A leucine with an aspartate close by on either side stands out on the binding surface of the target, a carrier domain-containing protein. It lies near the start of a helix that mixes hydrophobic and acidic side chains, and the binder facing it is a helical minibinder of 94 residues.

Target sequence: MTFTRDEIKAATFDYAHAITDRSYTLDDMDEGLRLEDDLGLDSLDIIELMLCLEEDFAVPEPVQFPEDFNTLGDVITFACQSLKS

Starting binder: GYATLPIEEARRLYERGLRRRVELKLDYHEAARLAAENPGRRPELEKRMEELVQQLIAVFRMIRRLLKRINMPYEEHRKRARKMARIVEAERRQ

All structures here are computed, and each outcome comes from assessing a modelled interface rather than from measurement.

At the start, binder K25, Y28, H29 and L56 surround that leucine, target L44. Binder I57 and F60 cover target L51, basic side chains pair with the target's acids, and binder Y74 and R78 rest on target A18. Each variant is built on the template, meaning the best design so far, and compared with it.

Y28->M with V53->F is computed to be unfavorable. In helix 1, binder position 28 leaves target L44 for target F65, while the new phenylalanine in helix 2 reaches target I47 and F65. The binder shifts and loses polar links to target D45 and D56, which may outweigh the added packing.

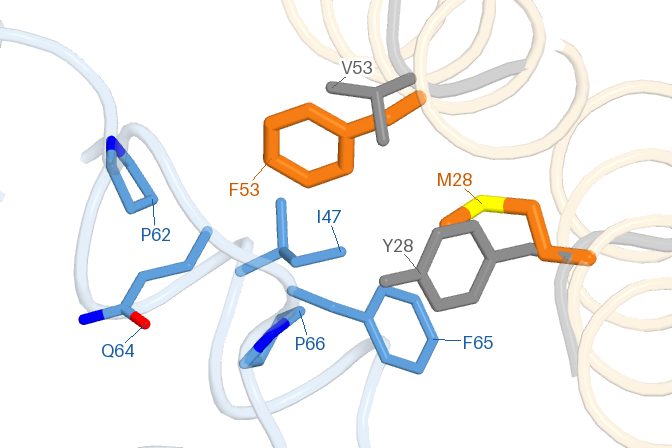
V53->F and Y28->M near target I47 and F65, with the old binder laid onto the new pose, old side chains in gray, new ones in orange and target residues in blue. The close-ups each come from a single predicted structure, whose polar contacts are dashed; a bond that most other predictions lack is treated as absent in the text.

F60->R brings a large predicted loss. The phenylalanine in helix 2 lies against target E48 and L51, whereas the arginine variant cannot be placed on the target reliably. Despite the nearby acid, this spot probably prefers a nonpolar side chain.

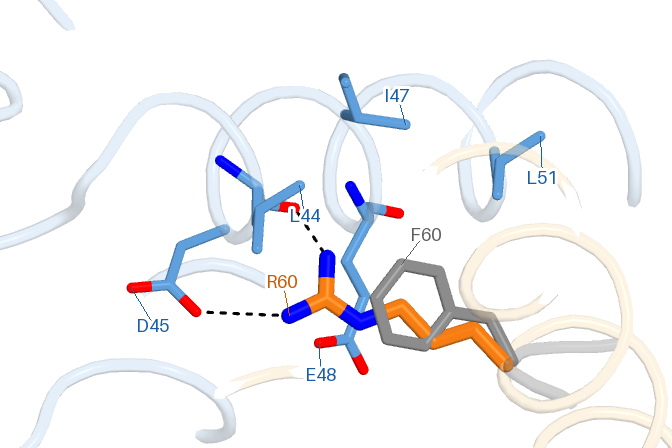
F60->R beside target L44, E48 and L51.

Pairing F60->H with R78->F gives a variant that ranks lower. The histidine touches target L51 but not E48. In helix 3, binder F78 lies on target A18 and I19, but cannot replace the arginine's hydrogen bonds to the backbone of target T20 and R22. Either change could contribute.

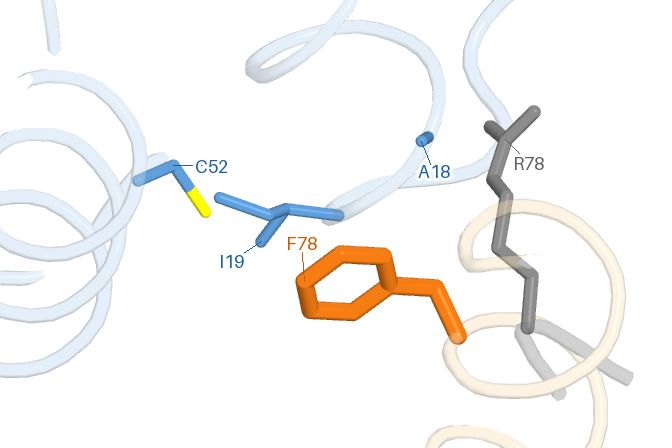
R78->F near target A18 and I19, with the old binder overlaid on the new pose.

On its own, F60->H is predicted to weaken binding sharply. The ring still meets target E48 and L51, but salt bridges to target D45 and E55 disappear elsewhere. Histidine may be too polar for this patch, and it could account for the preceding loss without any harm from R78->F.

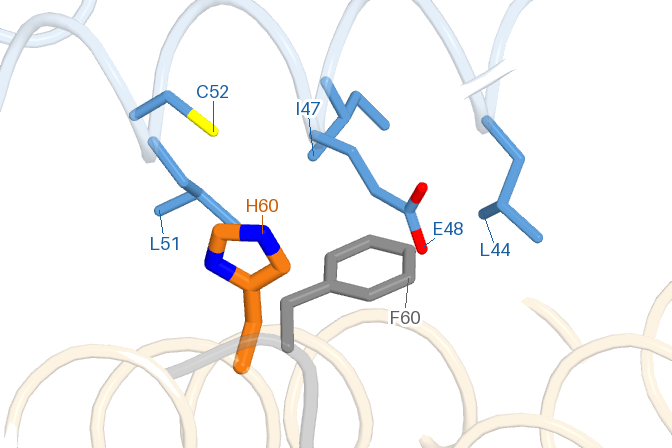
F60->H among target I47, E48, L51 and C52.

R21->S is a predicted gain. Helix 1 gives up a salt bridge to target E48, and the serine makes no lasting contact. Other bridges to target D45 and E55 also go, while binder R61, K68 and Y74 gain packing on target L51, E55 and I19, respectively. Removing the long side chain may let the other helices settle more closely. This variant becomes the template.

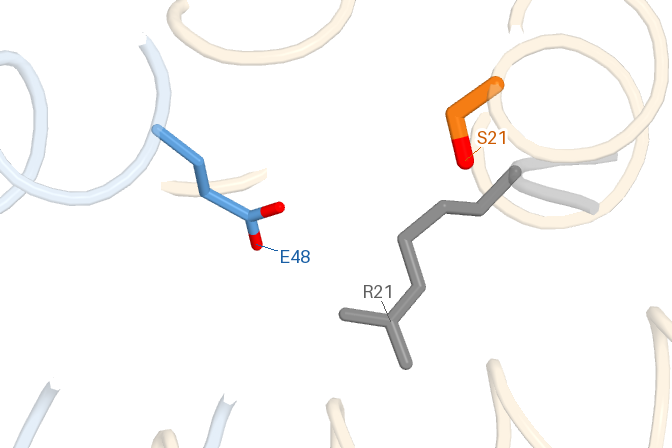
R21->S shown with target E48.

Together, K68->N and R78->D are computed to be strongly unfavorable. Binder N68 hydrogen-bonds to target E55 but lacks the lysine's salt bridge with target D56. Binder R78, which in this template bonds to target E48 and the backbone of I19, gives way to an aspartate that only touches target A18. Losing two positive charges against an acidic surface is a plausible cause.

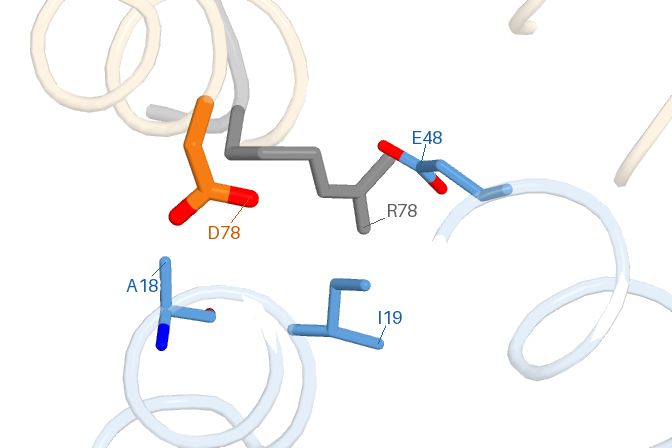
R78->D near target A18, I19 and E48.

F60->L combined with R64->N is predicted to strengthen binding. The leucine preserves the packing on target E48 and L51, so position 60 need not be aromatic. The asparagine trades a salt bridge with target D56 for a hydrogen bond to the backbone of target L51, and binder I57 now reaches target I47. The credit cannot be divided between the substitutions, and both enter the template.

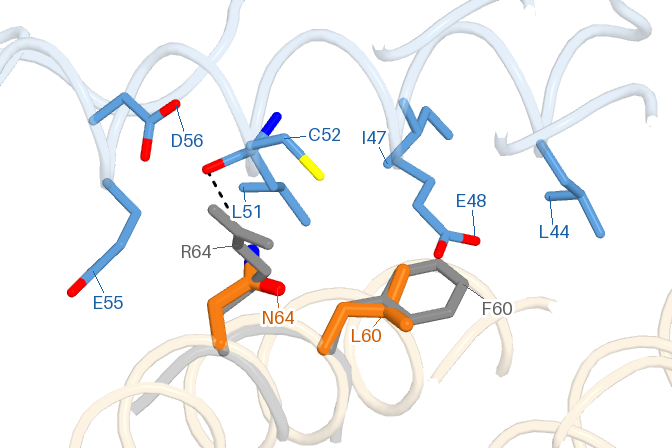
R64->N and F60->L facing target E48, L51, E55 and D56.

R65->K leaves the ranking essentially unchanged. The lysine forms a salt bridge with target E55, which the arginine only grazes. An extra ion pair may be worth little where water competes for it, and the template keeps R65.

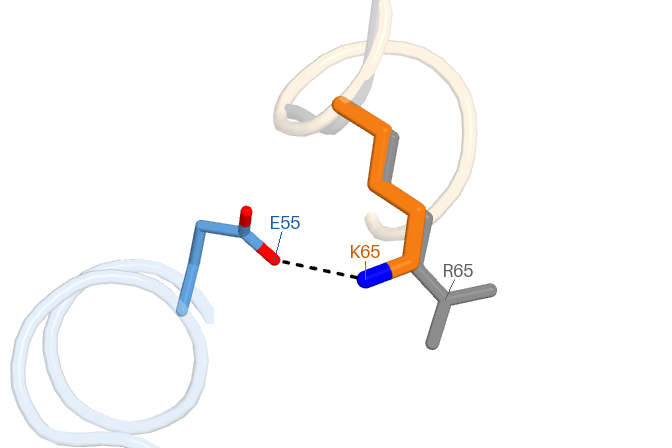
R65->K next to target E55.

L56->T is predicted to be harmless. The smaller, more polar threonine loses contact with target L44, as does binder H29. Those contacts appear dispensable, perhaps because other helix 1 residues cover the same leucine. With no gain, the substitution is not carried forward.

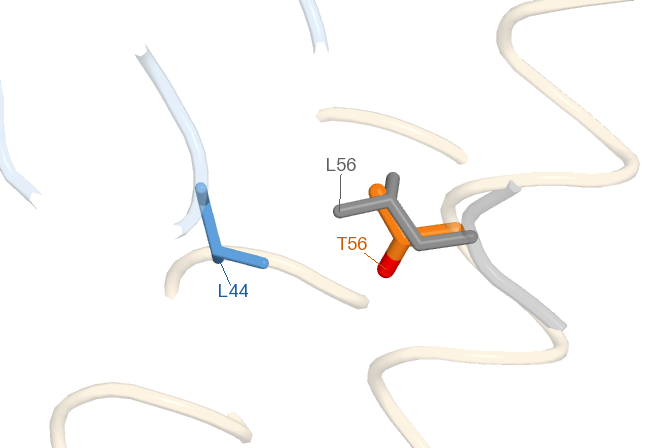
L56->T beside target L44.

The variant carrying I57->G and R82->Y ranks far lower. Binder I57 fits against target I47, L51 and F65, whereas glycine hardly reaches L51 and generally destabilizes helices. The tyrosine in helix 3 loses the arginine's salt bridge with target D21 and its hydrogen bond to the backbone of target A18. A hydrophobic anchor and a polar one vanish together, so their separate costs are unknown.

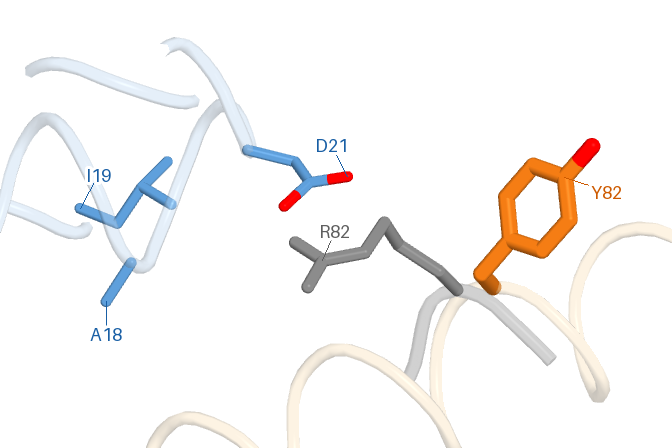
R82->Y near target A18, I19 and D21.

R61->H plus Y74->H is predicted to be very harmful. Binder R61 lies across target L51 and pairs with target E54, while its replacement hydrogen-bonds to target E61 instead. Binder Y74 nestles among target Y15, A18, I19, E48 and C52 and hydrogen-bonds to E48, but histidine there retains only Y15. Both histidines may be too short to do the original jobs.

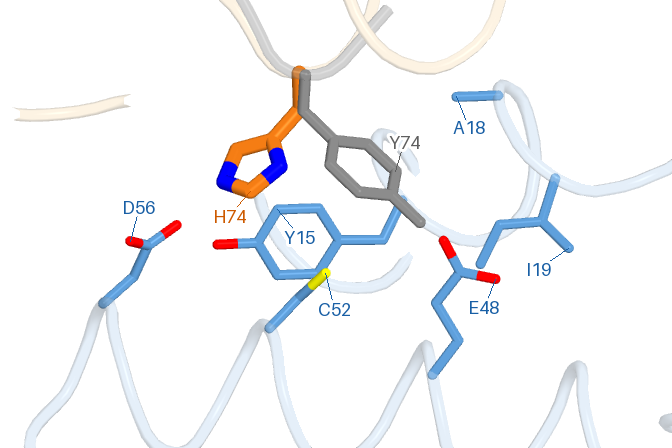
Y74->H among target Y15, A18, I19, E48 and C52.

H29->F is computed to be neutral. Either ring lies against target L44, and phenylalanine also touches target D42. More hydrophobic surface seems to offer little at this acidic edge, so H29 stays in the template.

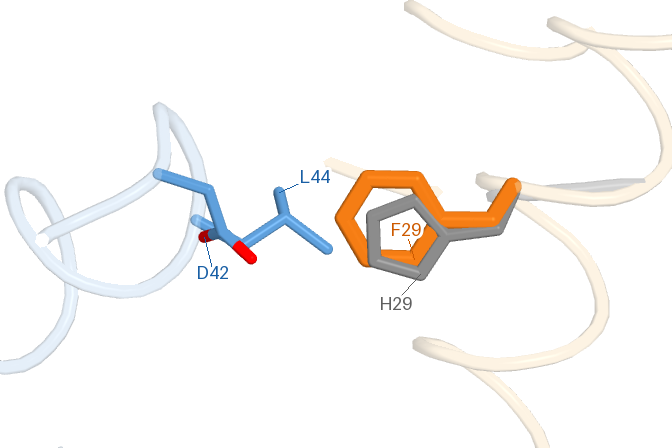
H29->F alongside target D42 and L44.

With V53->L and N64->F, the design ranks about level with the template. Binder L53 makes firmer contact with target I47. Binder F64 spreads over target E48, L51, C52 and E55 but gives up the hydrogen bond to the L51 backbone. New packing may simply offset the lost bond, and neither substitution is kept.

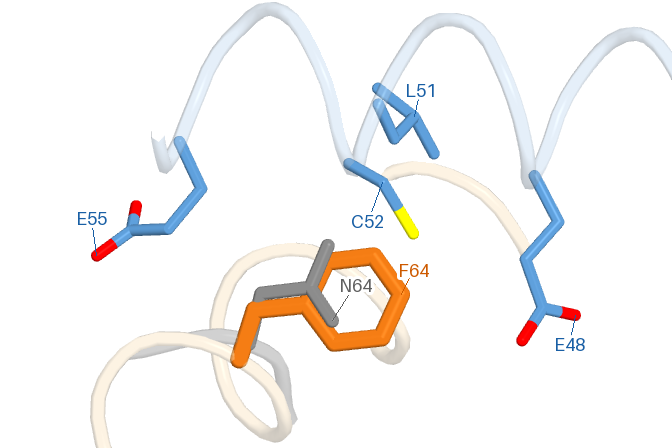
N64->F facing target E48, L51, C52 and E55.

H77->K is predicted to be helpful. The histidine in helix 3 is only just within reach of target E48, and the lysine forms a salt bridge with it. Greater length and a dependable positive charge probably explain the gain, which this single substitution isolates. K77 joins the template.

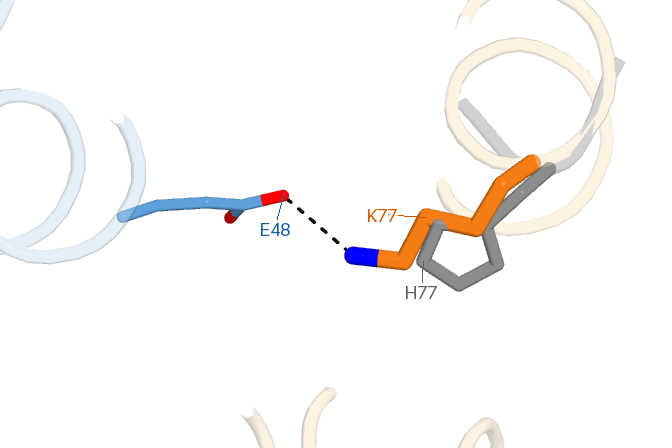
H77->K shown with target E48.

For R61->E, the predicted loss is large. Packing on target L51 survives, but the salt bridge with target E54 turns into a close approach of two negative charges. Binder N64 and Y74 also lose their hydrogen bonds to the target, suggesting that the repulsion disturbs more than one position.

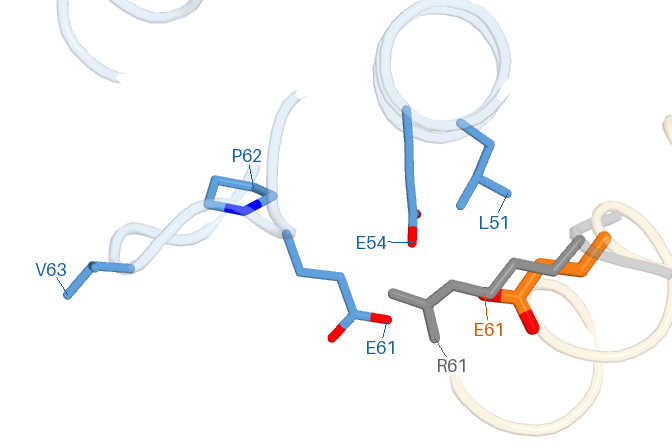
R61->E near target L51, E54 and E61.

Y28->I with R61->V ranks far below the template. Before the change, binder Y28 hydrogen-bonds to target S43 and leans on L44, while binder R61 holds target L51 and E54. Afterwards the prediction yields no trustworthy arrangement, so new contacts cannot be read. Neither branched hydrocarbon can supply the old polar bonds, which may be the cause.

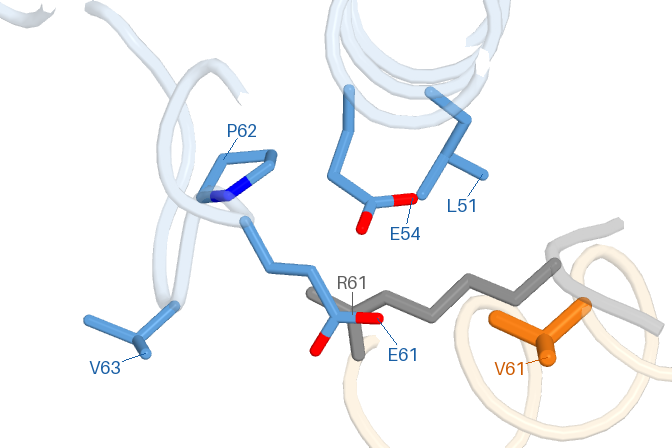
R61->V beside target L51, E54 and E61.

Combining R61->V with Y74->I is predicted to weaken binding greatly. The valine has no stable target partner, and the isoleucine sits on target D14, H17 and A18, away from most of the tyrosine's neighbors. The binder changes position, and new polar contacts from binder K25 and R78 apparently fail to compensate. Every replacement of binder R61 accompanies a large loss, although only glutamate is tested alone.

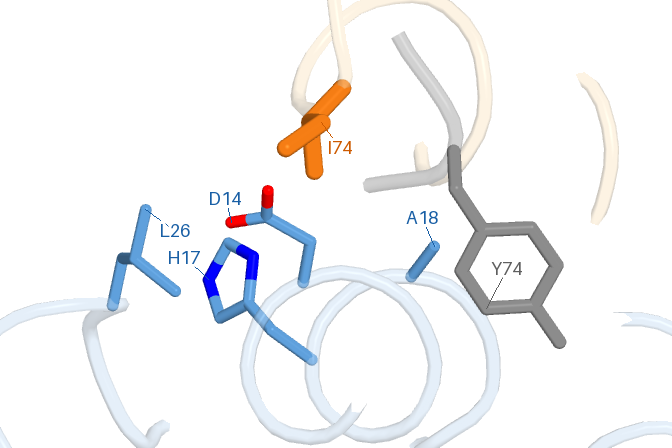
Y74->I near target D14, H17 and A18, with the old binder superposed on the new pose.

L60->V makes no appreciable predicted difference. Valine keeps target L51 but no longer reaches E48, and binder K68 loses its packing on target E55. Nonpolar contact with target L51 thus seems to matter more at position 60 than size does. The template retains leucine.

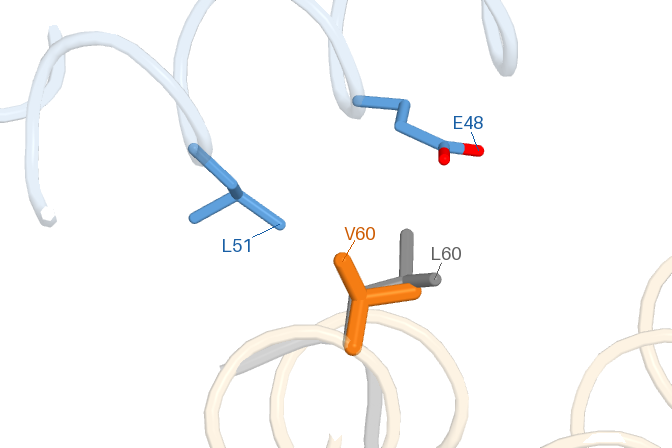
L60->V facing target E48 and L51.

The best design overall carries R21->S, F60->L, R64->N and H77->K. It ranks far higher than the start, and its interface is predicted with confidence.

Final binder: GYATLPIEEARRLYERGLRRSVELKLDYHEAARLAAENPGRRPELEKRMEELVQQLIAVLRMINRLLKRINMPYEEKRKRARKMARIVEAERRQ

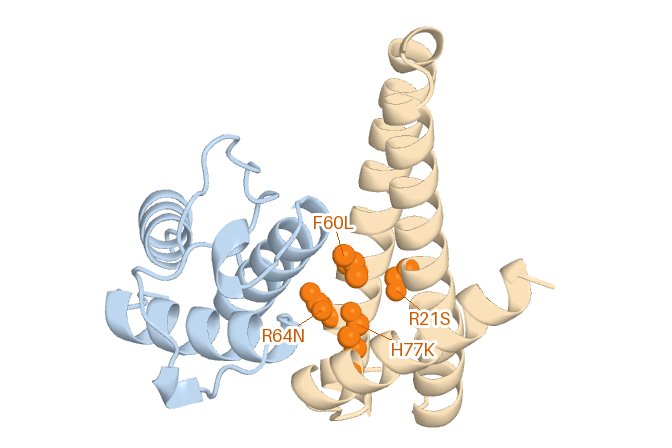
The whole final complex, with the target in pale blue, the binder in pale orange and side chains that differ from the start as orange spheres.

Against this target, the predictions favor a nonpolar center bordered by well-placed positive charges. In the center, binder I57 and a hydrophobic residue at position 60 cover target L51, with binder N64 bonding to its backbone. Binder Y74 spans the patch from target Y15 to C52. At the border, the clearest preferences are for binder R61 opposite target E54 and binder K77 opposite target E48. Binder K68, R78 and R82 add salt bridges, though their value, like that of Y28, I57 and Y74, is inferred only from paired substitutions.

The predictions prefer serine to arginine at binder position 21 and tolerate the changes tried at 29, 56 and 65, so an added contact is not automatically a gain. They disfavor histidine or arginine at position 60, an acid at 61, and combinations that shrink the hydrophobic anchors or strip positive charge from beside the target's acids.